A glutamate on a helix of the target, a YlxR family protein from the Terrabacteria group, draws polar contacts from several side chains of the starting nanobody. The effects on binding described here are inferred from computed structures and have not been tested experimentally.

Target: MTRKKHKPQRTCIVCRETQDKRALIRVVRTPEGRIIIDPTGKANGRGAYLCHQQSCWQKGLQKKLLANALKITPSAEDVVALQEYLDTKLAEV

Starting nanobody: EVQLLESGGGLVQAGDSLRLSCAASGRTSSISLMGWFRQAPGKEREFVAAIRLSNGGTYYADSVKGRFTISRDNAKNTVYLQMNSLKPEDTAIYYCAAIFYEYSEQINGYGPTIYWGQGTQVTVSS

Both chains are numbered sequentially, without an antibody numbering scheme. The glutamate is target Glu84, met by CDR1 and CDR2, while CDR3 reaches across to the strand carrying target Ile37. Every swap is in the nanobody, and each trial is compared with the template, the best design so far.

Trial 1 swaps glycine 109 to tyrosine and tyrosine 110 to asparagine in CDR3. Gly109 grazes target Ile37 and Pro39, while Tyr110 shares a backbone hydrogen bond with Ile37 and rests against Pro39 and Tyr85. The variant is a poorer predicted binder and has no reliable pose. Crowding at 109 or losing the ring at 110 could be responsible.

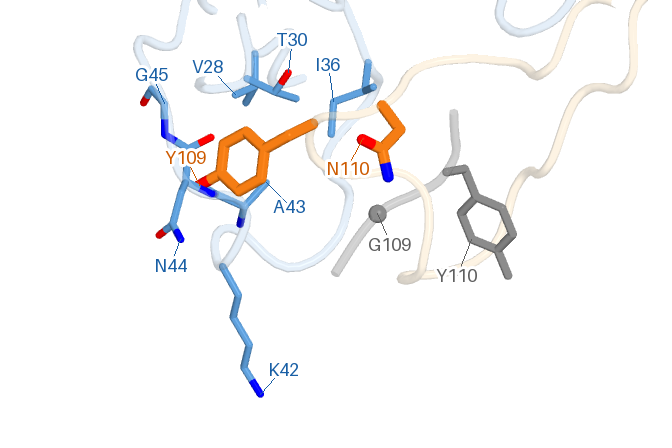
Glycine 109 to tyrosine and tyrosine 110 to asparagine, overlaid on the template's pose, with old side chains gray, new ones orange and target residues, including Ile36 and Lys42, blue. Dashes in these pictures mark polar contacts in a single prediction; the discussion ignores those that don't recur across predictions.

Trial 2 swaps leucine 33 to lysine in CDR1 and tyrosine 101 to valine in CDR3, residues that lie against target Glu84 and Tyr85, respectively. This pair underperforms in silico. No dependable pose emerges, so the nearby glutamate apparently does not guarantee a place for lysine.

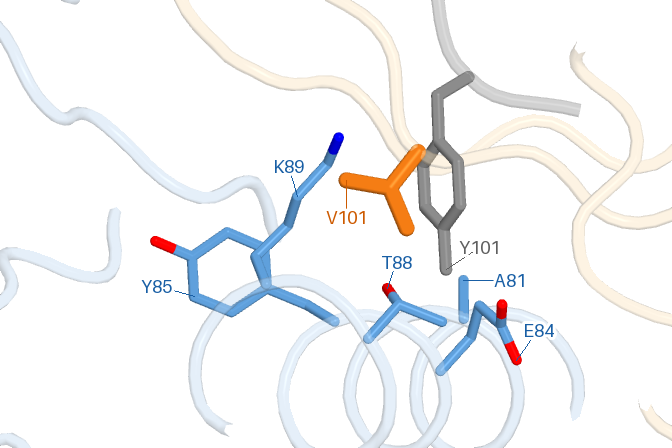
Tyrosine 101 to valine near target Ala81 and Tyr85.

Trial 3 swaps asparagine 108 to phenylalanine and proline 112 to aspartate. These CDR3 residues touch target Lys42 and Ala81, respectively. The result is a poorer predicted binder, with its placement uncertain. Aspartate may be repelled by target Glu77 and Asp78, though either swap could be at fault.

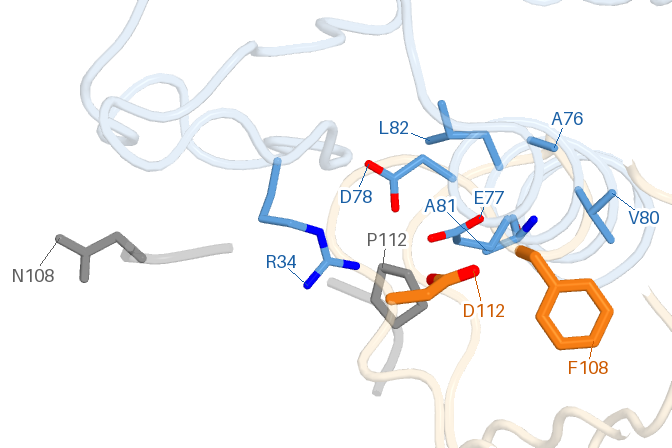
Asparagine 108 to phenylalanine and proline 112 to aspartate, overlaid on the template's pose, with target Glu77, Asp78 and Ala81.

Trial 4 swaps leucine 33 to glycine and tyrosine 101 to lysine, again replacing the neighbors of target Glu84 and Tyr85. It underperforms in silico and yields no trustworthy pose. Removing both hydrophobic side chains probably weakens packing against the helix.

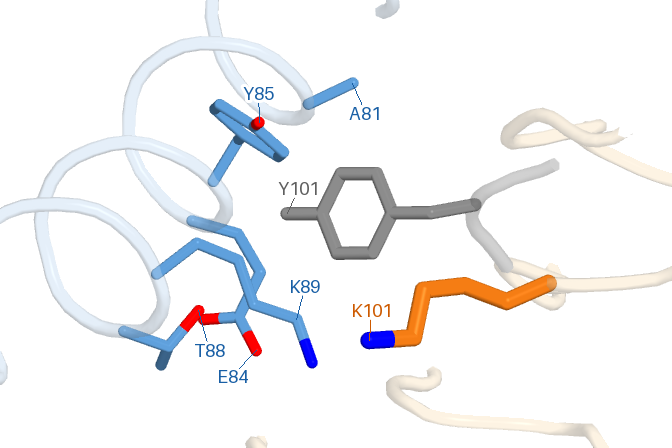
Tyrosine 101 to lysine, overlaid on the template's pose, near target Glu84 and Tyr85.

Trial 5 swaps isoleucine 107 to glutamine and tyrosine 110 to phenylalanine. CDR3's Ile107 touches target Ile36, and Tyr110 meets Ile37, Pro39 and Tyr85. The variant is a better predicted binder and becomes the template. Gln107 adds target Thr30, and nanobody Tyr101 gains target Leu82. Phe110 keeps the earlier contacts, suggesting that the hydroxyl is dispensable, but neither swap can be credited alone.

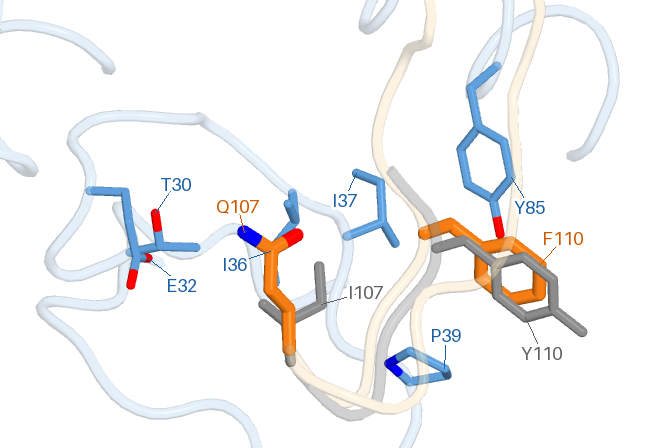
Isoleucine 107 to glutamine and tyrosine 110 to phenylalanine, with target Thr30, Ile36, Pro39 and Tyr85.

Trial 6 swaps tyrosine 101 to proline and glutamine 107 to tyrosine. Tyr101 now touches target Ile37, Ala81, Leu82 and Tyr85, and Gln107 touches Thr30 and Ile36. Predicted binding is about the same, so the template stays. Pro101 retains only target Tyr85, Tyr107 finds no lasting partner, and nanobody Asn108 leaves target Lys42. The contacts do not explain why these losses cost so little.

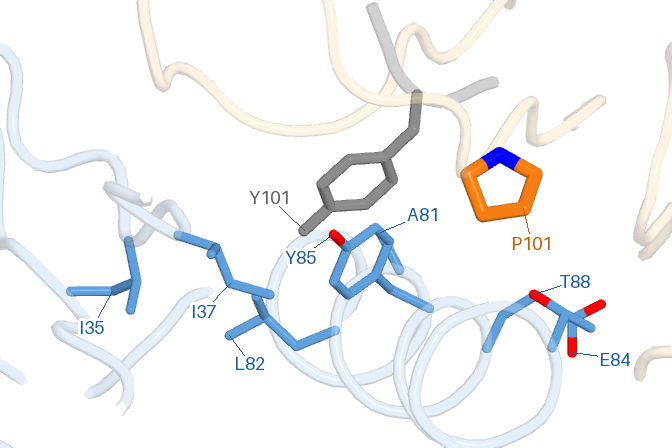
Tyrosine 101 to proline near target Ala81, Leu82 and Tyr85.

Trial 7 swaps tyrosine 59 to histidine in CDR2, where the tyrosine lies on target Gln83 and hydrogen bonds to Glu84 and Asp87. The variant matches the template in silico and is not adopted. His59 makes no persistent contact, which suggests that those hydrogen bonds add little, perhaps because water can replace them.

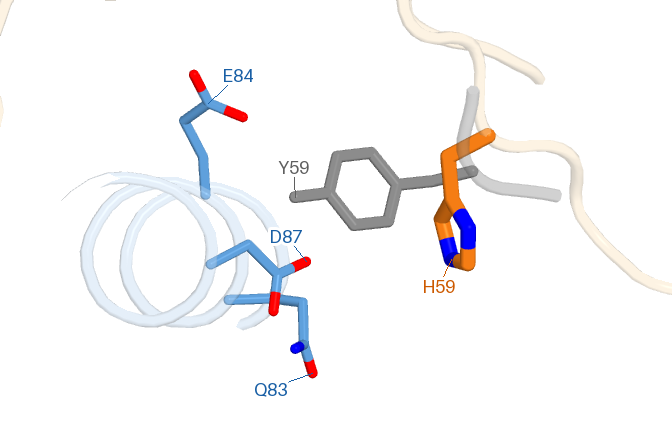
Tyrosine 59 to histidine beside target Gln83, Glu84 and Asp87.

Trial 8 swaps tyrosine 101 to isoleucine, replacing the ring that meets target Ile37, Ala81, Leu82 and Tyr85. This swap outperforms in silico and is carried forward. Ile101 sits against target Ala81, Glu84 and Tyr85, while nanobody Ile99 loses target Ala81. A compact hydrophobic side chain probably fits this helix face better than a long ring.

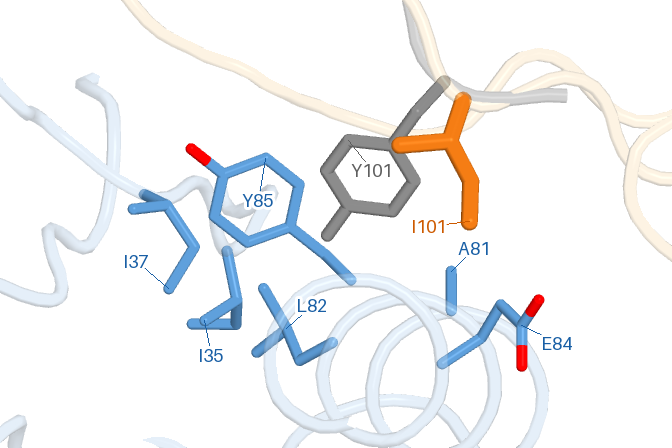
Tyrosine 101 to isoleucine near target Ala81, Glu84 and Tyr85.

Trial 9 swaps tyrosine 103 to tryptophan at a CDR3 position that only brushes target Pro39. Predicted binding hardly moves, and the template is retained. Trp103 does settle against the proline, but the contact may be too peripheral to matter.

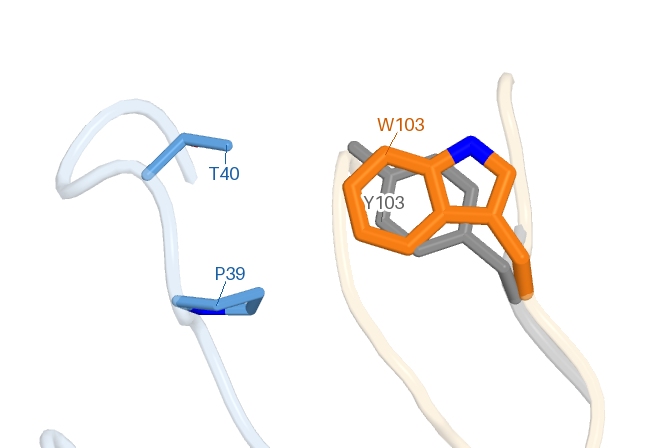
Tyrosine 103 to tryptophan beside target Pro39 and Thr40.

Trial 10 swaps arginine 52 to threonine in CDR2 and glutamate 102 to arginine in CDR3. Arg52 forms a salt bridge with target Glu84 and touches Thr88, whereas Glu102 has no regular partner. The variant is a better predicted binder, and both swaps enter the template. Thr52 hydrogen bonds to target Glu84, and Arg102 remains unpaired. Nanobody Leu33 and Ile99 gain target Val80 and Ala81, respectively, while Tyr59 loses its hydrogen bond to Glu84 and Ile101 its contact there. The short threonine may let the helix seat better, or Arg102 may favor this acidic surface from a distance.

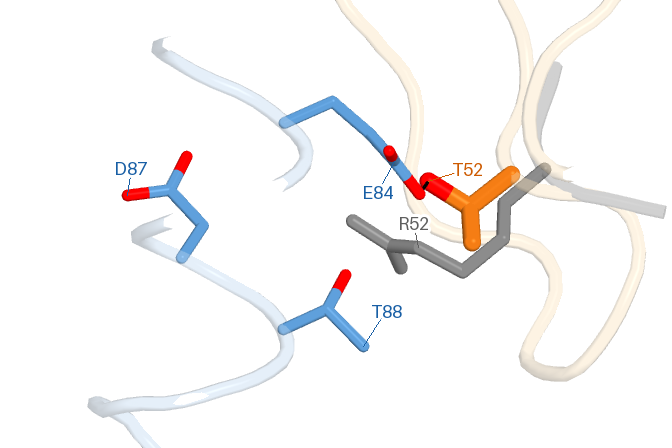
Arginine 52 to threonine near target Glu84, Asp87 and Thr88.

Trial 11 swaps leucine 33 to phenylalanine and glycine 111 to glutamine. Leu33 lies against target Val80 and Glu84, and CDR3's Gly111 skims Ile35 and Ile36. The pair underperforms severely in silico, leaving no credible pose. Either site may lack room for a larger residue.

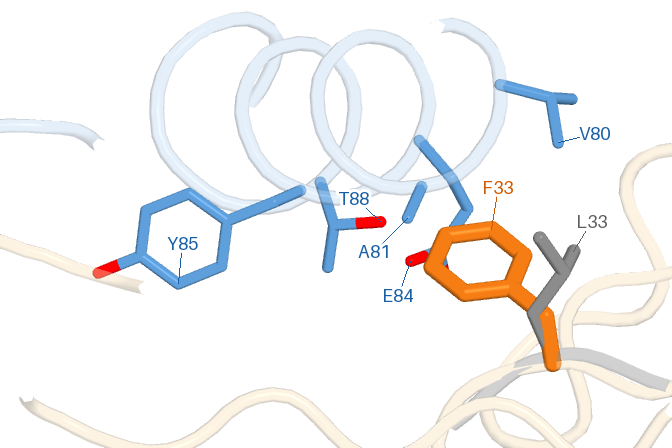
Leucine 33 to phenylalanine, overlaid on the template's pose, near target Val80 and Glu84.

Trial 12 swaps leucine 33 to glutamine and glutamine 107 to leucine. Leu33 contacts target Val80 and Glu84, while Gln107 now only grazes Thr30, Glu32, Ile36 and Ala43. A much poorer predicted binder results, with no settled pose. Since position 107 has accommodated varied residues, losing the leucine at 33 is the likelier cause.

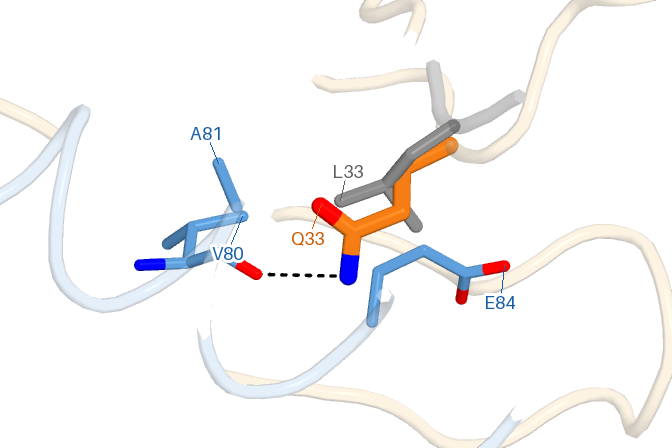
Leucine 33 to glutamine near target Val80, Ala81 and Glu84.

Trial 13 swaps leucine 33 to phenylalanine and asparagine 108 to glutamine, replacing the partners of target Val80 and Glu84 and of Lys42 and Ala43, respectively. This variant also underperforms by a wide margin in silico and cannot be placed reliably. Phe33 recurs from trial 11 and is the main suspect, although the longer amide may contribute.

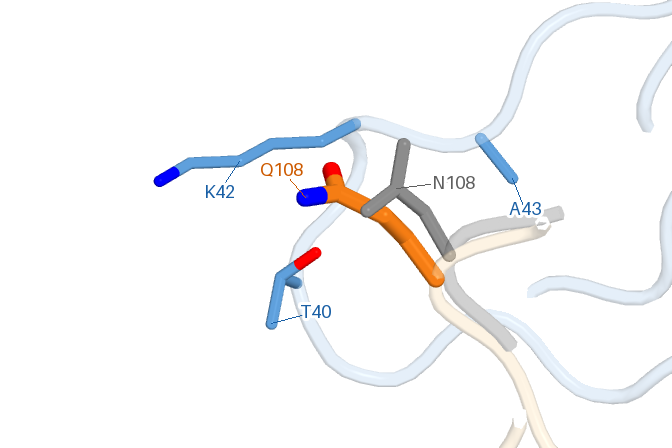
Asparagine 108 to glutamine beside target Lys42 and Ala43.

Trial 14 swaps threonine 52 to arginine and isoleucine 101 to tyrosine. Thr52 hydrogen bonds to target Glu84, and Ile101 touches Ala81, Leu82 and Tyr85. Restoring the starting residues gives a far poorer predicted binder. The salt bridge returns and Tyr101 reaches target Ile37, but nanobody Leu33 and Pro112 lose target Val80 and Asp78, respectively. The bulkier pair plausibly disturbs neighboring packing.

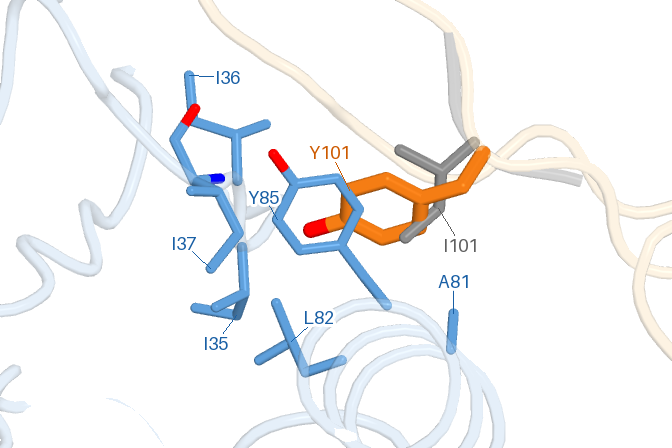
Isoleucine 101 to tyrosine near target Ile37, Ala81 and Tyr85.

Trial 15 swaps threonine 52 to lysine and phenylalanine 110 to tryptophan. Thr52 engages target Glu84, and Phe110 meets Ile37, Pro39 and Tyr85. The variant underperforms heavily in silico. Yet Lys52 forms a salt bridge with target Glu84 and Trp110 keeps the same partners, so the contacts do not account for the drop. Excess bulk at either position is possible.

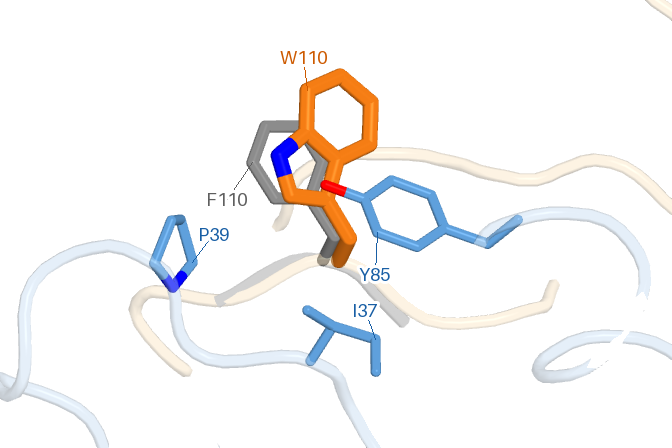
Phenylalanine 110 to tryptophan beside target Ile37, Pro39 and Tyr85.

Trial 16 swaps serine 32 to alanine in CDR1 and asparagine 108 to glycine. Ser32 hydrogen bonds to target Glu84, and Asn108 rests against Lys42 and Ala43. This is a much poorer predicted binder. Both replacements make only glancing contact, and nanobody Thr52 also loses its hydrogen bond to target Glu84. Losing both hydroxyl interactions may be costly, as may loosening CDR3.

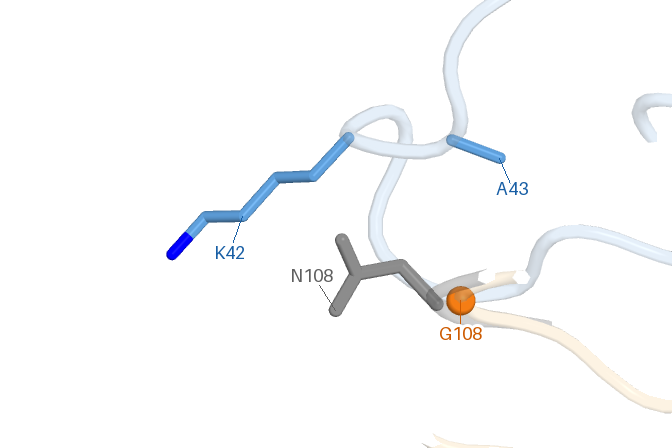
Asparagine 108 to glycine beside target Lys42 and Ala43.

The best design comes from trial 10 and carries Thr52, Ile101, Arg102, Gln107 and Phe110. It is a far better predicted binder than the starting nanobody, with a moderately confident modeled interface.

Final nanobody: EVQLLESGGGLVQAGDSLRLSCAASGRTSSISLMGWFRQAPGKEREFVAAITLSNGGTYYADSVKGRFTISRDNAKNTVYLQMNSLKPEDTAIYYCAAIFIRYSEQQNGFGPTIYWGQGTQVTVSS

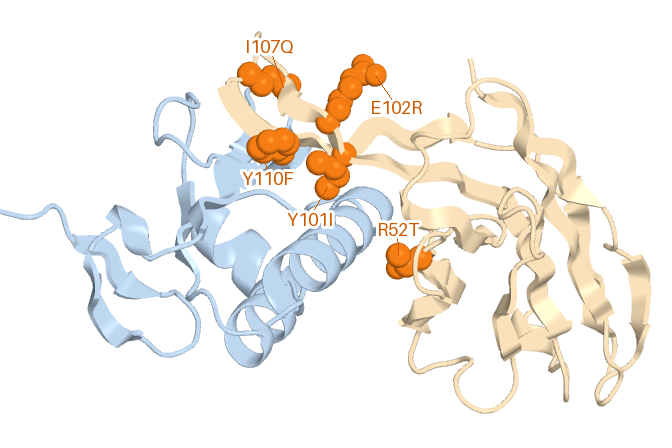
The final complex, with the target pale blue, the nanobody pale orange and side chains that differ from the start as orange spheres.

The predictions favor short hydroxyl side chains, nanobody Ser32 and Thr52, at target Glu84. They favor aliphatic Leu33 and Ile101 against target Val80, Ala81, Leu82 and Tyr85, and Phe110 against target Pro39 and Tyr85, with its backbone bonded to Ile37. Nanobody Asn108 and Pro112 appear worth keeping, as do the untested framework contacts of Phe37, Phe47 and Trp116. Positions 59, 103 and 107 seem more tolerant. Designs fare worse in silico when they replace Leu33, restore a long cationic residue at 52 or enlarge Gly109 or Gly111, although each of these was tried only alongside another swap.